# Antibody side chains against an archaeal HEPN domain-containing protein

The target is a HEPN domain-containing protein from Archaea: MDTSDIKLREVYILRDLSEYFRLREMLNEILSSYNVKSSLEILKKIERGELPEHPTYEDYLEAKSLEEDLKLLRESLKKQFEELI

The starting antibody Fv, with its heavy (HC) and light (LC) chains each numbered sequentially: VH: QVQLVQSGAEVKKPGASVKVSCKASGYDFKKLFIHWVRQAPGQRLEWMGWIRPKRGRTKYSQKFQGRVTITRDTSASTAYMELSSLRSEDTAVYYCAGFPVSLKSPFKLAYWGQGTLVTVSS VL: DIQMTQSPSTLSASVGDRVTITCRASQSISSMLAWYQQKPGKAPKLLIYDADSLQSGVPSRFSGSGSGTEFTLTISSLQPDDFATYYCQQTNTFFWTFGQGTKVEIK

A model of the two together, with the target as the first chain:
Amino acid sequence: MDTSDIKLREVYILRDLSEYFRLREMLNEILSSYNVKSSLEILKKIERGELPEHPTYEDYLEAKSLEEDLKLLRESLKKQFEELI
Amino acid sequence: QVQLVQSGAEVKKPGASVKVSCKASGYDFKKLFIHWVRQAPGQRLEWMGWIRPKRGRTKYSQKFQGRVTITRDTSASTAYMELSSLRSEDTAVYYCAGFPVSLKSPFKLAYWGQGTLVTVSS
Amino acid sequence: DIQMTQSPSTLSASVGDRVTITCRASQSISSMLAWYQQKPGKAPKLLIYDADSLQSGVPSRFSGSGSGTEFTLTISSLQPDDFATYYCQQTNTFFWTFGQGTKVEIK
Repeated sequence: MDTSDIKLREVYILRDLSEYFRLREMLNEILSSYNVKSSLEILKKIERGELPEHPTYEDYLEAKSLEEDLKLLRESLKKQFEELI
Repeated sequence: QVQLVQSGAEVKKPGASVKVSCKASGYDFKKLFIHWVRQAPGQRLEWMGWIRPKRGRTKYSQKFQGRVTITRDTSASTAYMELSSLRSEDTAVYYCAGFPVSLKSPFKLAYWGQGTLVTVSS
Repeated sequence: DIQMTQSPSTLSASVGDRVTITCRASQSISSMLAWYQQKPGKAPKLLIYDADSLQSGVPSRFSGSGSGTEFTLTISSLQPDDFATYYCQQTNTFFWTFGQGTKVEIK
């Protein structure tokens, strides 16, 4: 791996970190609006009758999608760091 | 009750861009997920992406990543799909589909726009 | 991506026939499958959701079955209005994929 490849990999890592933090902030906004720690807790509140199904269920689905994306991005970043170091 | 009305047919040249609109009525636009799907003549339906109008979050099909941009205007209850760097293969009918998802069934209230024909020819 | 394969691609049938269309997913999608009917120049119309649940306003001659990777749409007695193209769609993810379609033609 030459110097150009290393520099390009560093640019991609920084871009992916920026995206990770952006998605995490979006997720935190949703979770804090429901005073919960995870998307599953939002769903539980609907099932227990503590919150109306709409718009809460749509927010649950969005939060769940963000959790899945963050998990994939964390795994990708870990792999990218291992390849660089 | 939910109605999705799309903008009219368009004719474009290769290399141009097209922007199709999808206006929702009969339901709170911010409570929907809006999907975009296209269908070339004689071909299968092909998913392009979705937008959550409430926060503007989008996800795109890997095939269209980099060429498609989905946006919305919440004050107009309208979603938009823009496809750039058009090629003859992009000739298709483009649909929007709205889903007010439910715990009981995410597709029970599926609503489709009428479709917008986009023709790409030299 | 989850790939959806329908069979047959084209089916010739007469009014009154029992019609069976199959859909195979490349990996398990549980019961997360929808069936659509589409006529030329029209948007797809949802028939079946969650593999076997009939959408409101759809005639009872339509039924769905299956789970995992194998799914079936059945029309018990084909009517003139049923000549159309049918698509399956996996709904297990928000990255939707559709089958290639099955055209049901008059014999």

All structures and effects on binding described here are computed predictions, not measurements.

## Trial 1: HC R52H

HC R52H, in CDR-H2, is predicted to impair binding, so the starting design remains the current lead. The arginine lies against target E58 and E62 and forms salt bridges with target D59 and E62. Histidine is shorter and mostly uncharged, so it probably cannot bridge these carboxylates, although the variant has no reliable modelled pose to confirm this.

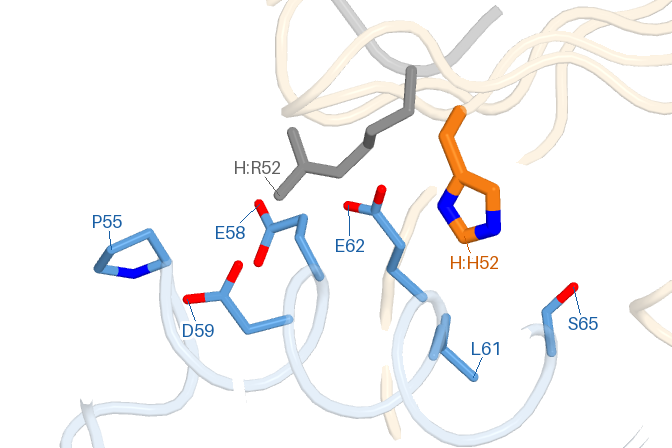
HC R52H near target E58, D59 and E62, with the old side chain in gray, the new one in orange and target residues in blue. The close-ups each come from a single predicted structure, whose polar contacts are dashed; only those that persist from model to model count as bonds in the text.

## Trial 2: HC R57G

With HC R57G, also in CDR-H2, computed binding goes down sharply. In the current lead, the arginine rests on target M26 and L66 and pairs with target D69. Glycine offers neither a hydrocarbon stem nor a charged tip, and may also loosen the loop. The variant cannot be placed with confidence, and these possible costs cannot be separated.

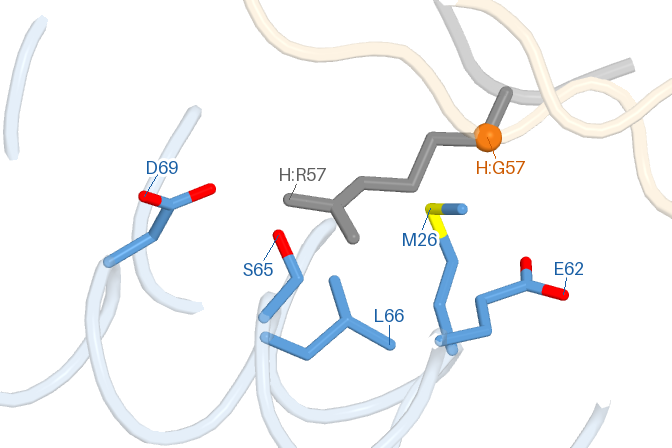
HC R57G beside target M26, L66 and D69.

## Trial 3: HC R57T and HC S102Y

Combining HC R57T with HC S102Y, in CDR-H3, is predicted to be highly damaging. Threonine is probably too short to span target M26, L66 and D69 as the arginine does, while tyrosine puts a large ring where serine makes a hydrogen bond to target E53. The resulting pose is uncertain, and either substitution could be responsible.

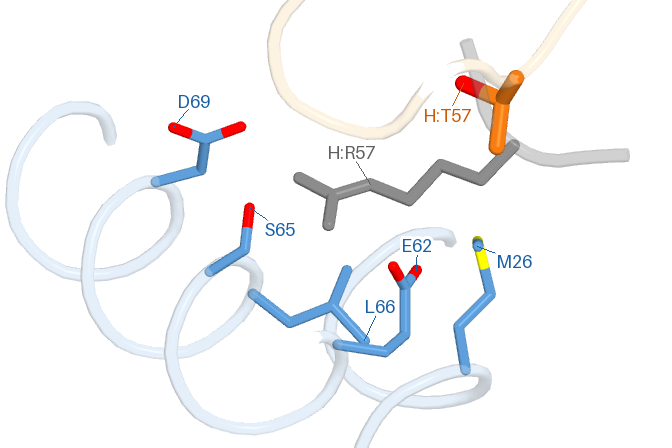
HC R57T with target M26, E62, S65, L66 and D69.

## Trial 4: HC S102R and HC L103F

The CDR-H3 pair HC S102R and HC L103F is predicted to weaken binding greatly. In the current lead, both the serine and the leucine's backbone form hydrogen bonds with target E53, and the leucine nestles against target I46, E53 and Y57. An arginine near a glutamate might seem attractive, but two larger neighbors may keep the loop from seating. No dependable pose is available to check this.

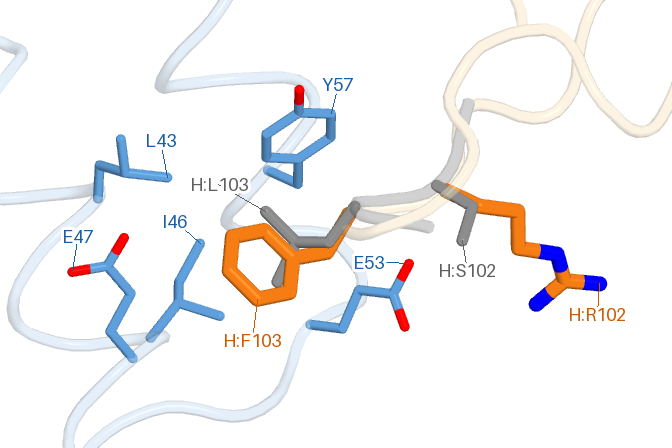
HC S102R and HC L103F near target I46, E53 and Y57.

## Trial 5: HC L103F

On its own, HC L103F is computed to be unfavorable. Phenylalanine preserves hydrophobic character, but its rigid ring may fit the surface of target I46, E53 and Y57 less well than leucine does; its actual placement is unresolved. The loss is smaller than in trial 4, which suggests that HC S102R adds a cost of its own in that pair.

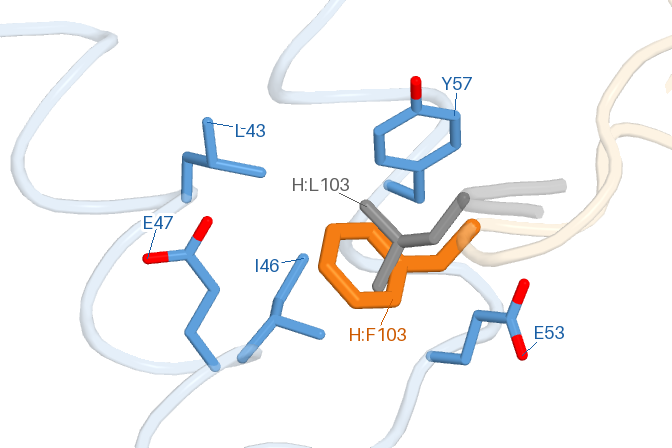
HC L103F with target L43, I46, E47, E53 and Y57.

## Trial 6: HC F33G and HC L103E

Computed binding drops steeply when HC F33G, in CDR-H1, accompanies HC L103E. Glycine removes the ring that covers target E58 and L61. Glutamate replaces a nonpolar contact with a negative charge near target E53. Lost packing and repulsion are both plausible causes, but the model finds no convincing arrangement, and the starting design is still the current lead.

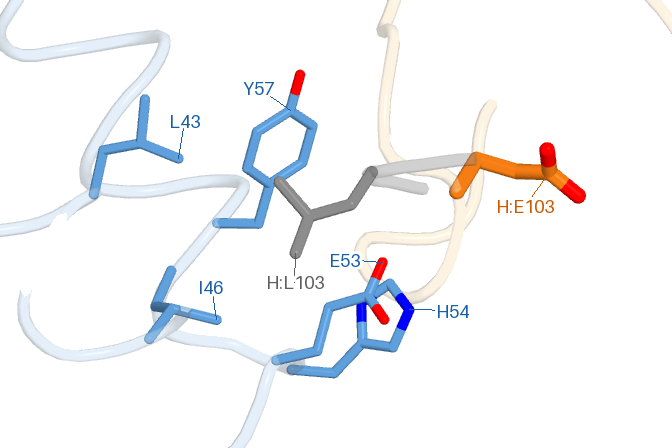
HC L103E, overlaid on the earlier design's pose, near target I46, E53 and Y57.

## Trial 7: HC R57Y

HC R57Y is predicted to improve binding, and the variant becomes the current lead. The arginine's salt bridge to target D69 gives way to a hydrogen bond with the same residue. Tyrosine keeps the packing against target M26 and L66 and extends it to target L23, E62 and S65. It also forms hydrogen bonds with the side chain of target S65 and the backbone of target S65 and L66.

This helical patch mixes nonpolar and polar groups, and a ring tipped with a hydroxyl appears to serve both better than arginine does. The gain comes despite the loss of the hydrogen bond between HC S102 and target E53.

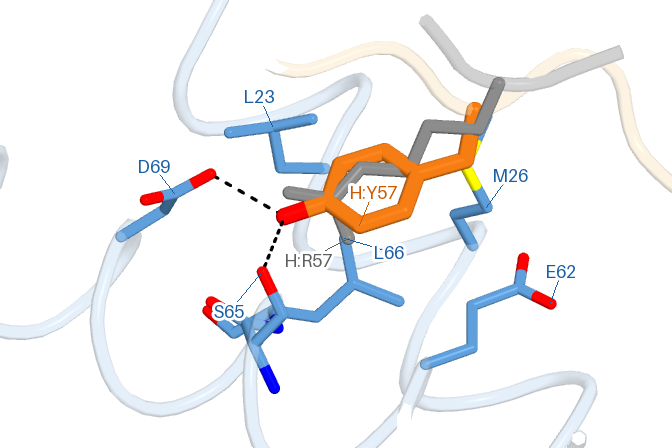
HC R57Y among target L23, M26, E62, S65, L66 and D69.

## Trial 8: HC R55S and HC Y57F

Together, HC R55S and HC Y57F in CDR-H2 are computed to be strongly unfavorable. HC R55 lies against target I30 and E62 and makes salt bridges to target D59 and E62, for which serine has neither the reach nor the charge. Phenylalanine retains the ring of HC Y57 but lacks its hydrogen-bonding hydroxyl. With two substitutions and no trustworthy pose, the value of that hydroxyl alone remains unknown.

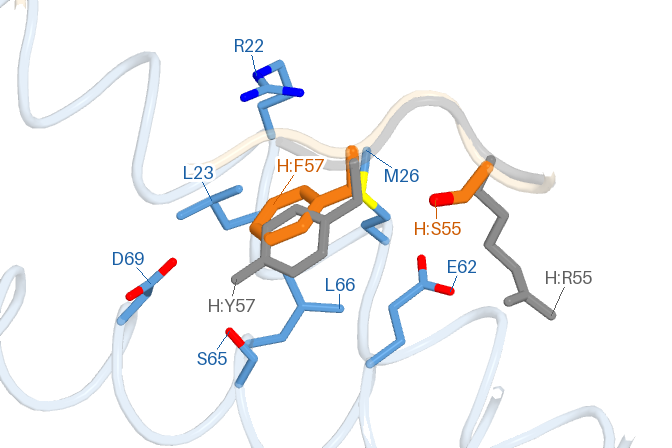
HC R55S and HC Y57F, superimposed on the earlier design's pose, with target M26, E62, S65, L66 and D69.

## Trial 9: HC Y57I and HC V101L

HC Y57I with HC V101L, in CDR-H3, is predicted to impair binding severely. Isoleucine cannot reproduce the tyrosine's side-chain hydrogen bonds around target S65 and D69. The valine sits against target Y57, E58 and L61, where a longer leucine might be crowded. The complex is too uncertain to show which substitution matters more.

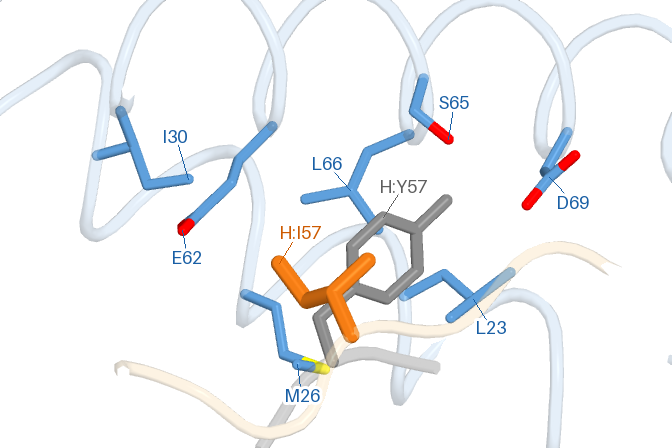
HC Y57I near target L23, M26, S65, L66 and D69.

## Trial 10: HC R52H

HC R52H, now made in the lead carrying HC Y57, sends computed binding far down. The arginine's partners are still target E58, D59 and E62, and the histidine variant again lacks a well-defined pose. The agreement with trial 1 suggests that a long, positive side chain is needed here in both backgrounds.

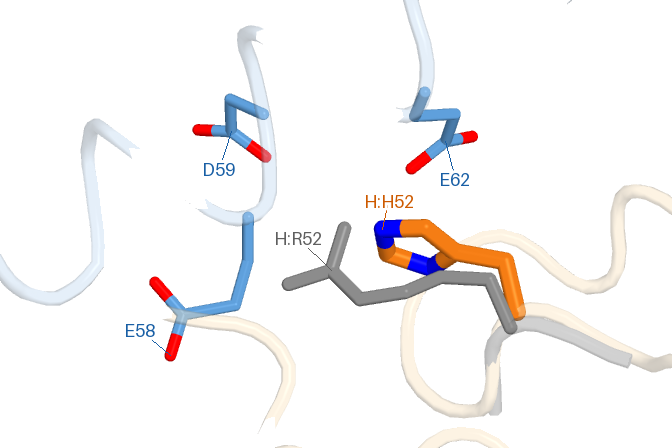
HC R52H, placed on the earlier design's pose, beside target E58, D59 and E62.

## Trial 11: HC F33D and HC L103Y

The pairing of HC F33D and HC L103Y is predicted to be very damaging. Aspartate replaces the ring on target E58 and L61 with a charge that this acidic surface probably repels. In the current lead, HC L103 contacts target Y57 and holds target E53 through a backbone hydrogen bond. Tyrosine may fit poorly there, as phenylalanine seems to, but no clear pose emerges and neither substitution is tested alone.

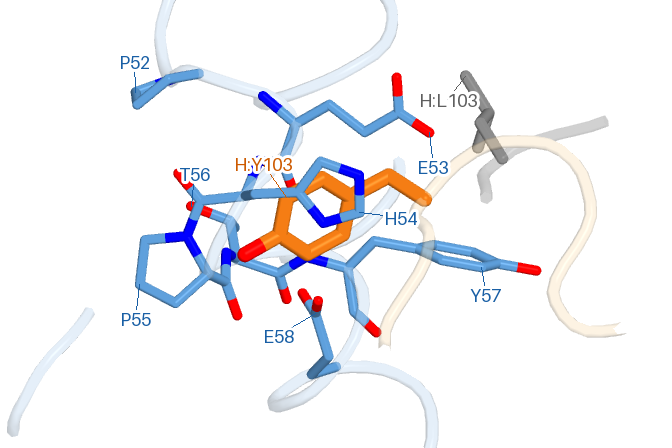
HC L103Y, laid over the earlier design's pose, with target E53, H54, P55 and Y57.

## Trial 12: HC R55H and HC Y57N

HC R55H plus HC Y57N is predicted to weaken binding substantially. Histidine is unlikely to maintain the arginine's salt bridges to target D59 and E62. Asparagine can form hydrogen bonds, but lacks the tyrosine's reach and its broad surface against target L23, M26 and L66. Both explanations rest on the current lead's contacts, since the variant's binding mode is undetermined.

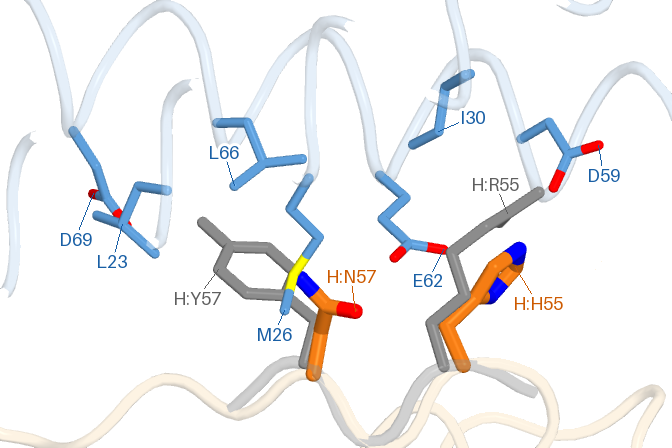
HC R55H and HC Y57N, mapped onto the earlier design's pose, near target M26, D59, E62, L66 and D69.

## Trial 13: HC F107R

HC F107R, in CDR-H3, is predicted to be tolerated, leaving binding about unchanged, and is not carried forward. The phenylalanine has no consistent contact with the target. Arginine brings a positive charge close to target K64, while elsewhere HC K59 gains a hydrogen bond to target S65. These effects may offset each other, or both may be small.

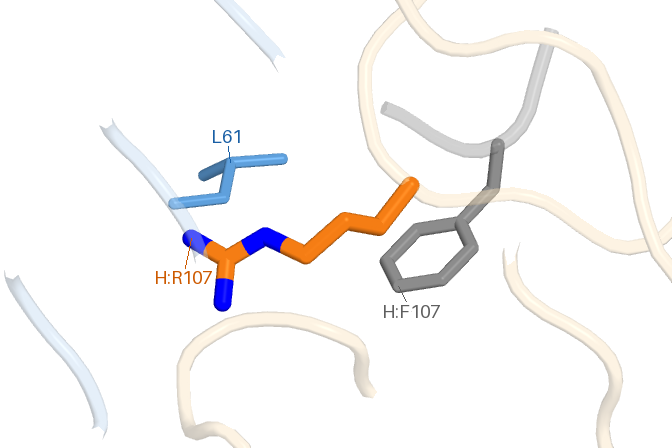
HC F107R with target L61.

## Trial 14: HC S102A

HC S102A is computed to be highly unfavorable. Serine and alanine alike only graze target E53, H54 and Y57, so the local contacts do not explain the result. Elsewhere, HC F33 loses its packing against target L61. One possibility is that the serine helps set the shape of CDR-H3 and thereby the seating of neighboring loops.

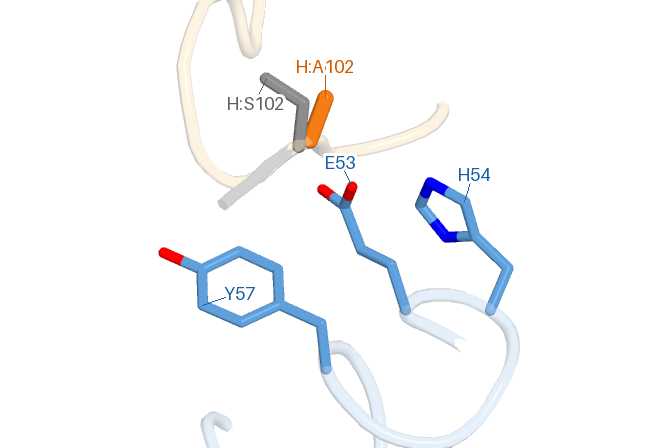
HC S102A beside target E53, H54 and Y57.

## Trial 15: HC K31N and LC T91V

With HC K31N in CDR-H1 and LC T91V in CDR-L3, computed binding goes up, and both substitutions enter the current lead. The lysine only brushes target E58, and the asparagine makes similarly light contact with target P55 and E58. Neither threonine nor valine at LC position 91 engages the target steadily.

The clearer changes lie elsewhere: HC R52 gains packing against target D59, and LC T93 takes over from LC F94 on target L61. A small readjustment of the interface may underlie the gain, which cannot be assigned to either substitution alone.

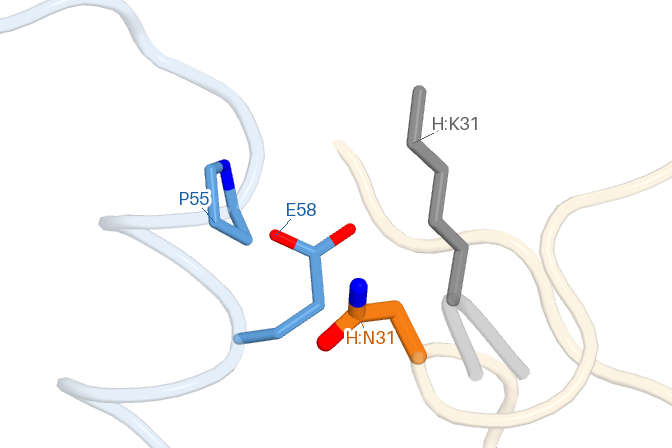
HC K31N near target P55 and E58.

## The resulting design

The best design overall carries HC K31N, HC R57Y and LC T91V. It is predicted to bind far better than the starting design, and its interface is modelled with confidence.

Its sequence is: VH: QVQLVQSGAEVKKPGASVKVSCKASGYDFKNLFIHWVRQAPGQRLEWMGWIRPKRGYTKYSQKFQGRVTITRDTSASTAYMELSSLRSEDTAVYYCAGFPVSLKSPFKLAYWGQGTLVTVSS VL: DIQMTQSPSTLSASVGDRVTITCRASQSISSMLAWYQQKPGKAPKLLIYDADSLQSGVPSRFSGSGSGTEFTLTISSLQPDDFATYYCQQVNTFFWTFGQGTKVEIK

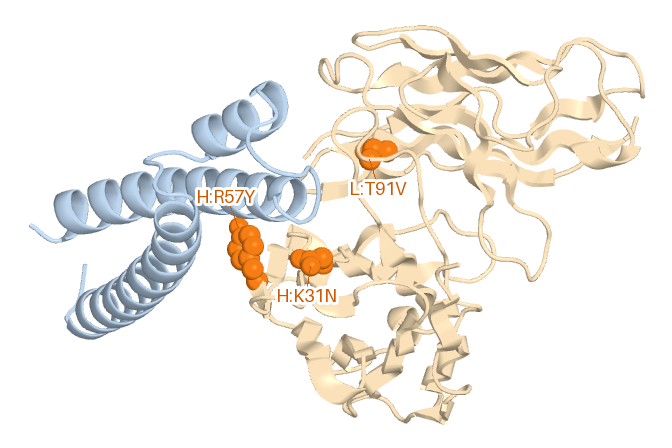
The final complex, with the target in pale blue, the binder in pale orange and the side chains that differ from the start as orange spheres.

## What this target wants from a binder

The predictions favor long, positive side chains facing the acidic helix around target D59 and E62. HC R52 and HC R55 form salt bridges with both residues, HC K54 adds one to target D59, and HC K59 pairs with target D69 farther along. The evidence is most direct for HC R52, since HC R55 changes only in pairs and these two lysines are untested.

At HC position 57, tyrosine is preferred even to arginine, apparently because it covers target L23, M26 and L66 while forming hydrogen bonds with target S65 and D69. Around target Y57, E58 and L61, the favored design keeps nonpolar packing from the ring of HC F33 and the aliphatic HC V101 and HC L103, with LC T93 and LC F94 extending the interface from target L61 toward target E68. Serine is favored at HC position 102 despite its slight contact, and HC N31 and LC V91 are supported as a pair.

The predictions argue against histidine at HC position 52, glycine at HC 57, alanine at HC 102 and phenylalanine at HC 103. Less directly, the paired substitutions caution against shortening HC R55, replacing HC Y57, enlarging HC V101 or HC S102, and bringing acidic residues to this already acidic surface at HC positions 33 and 103.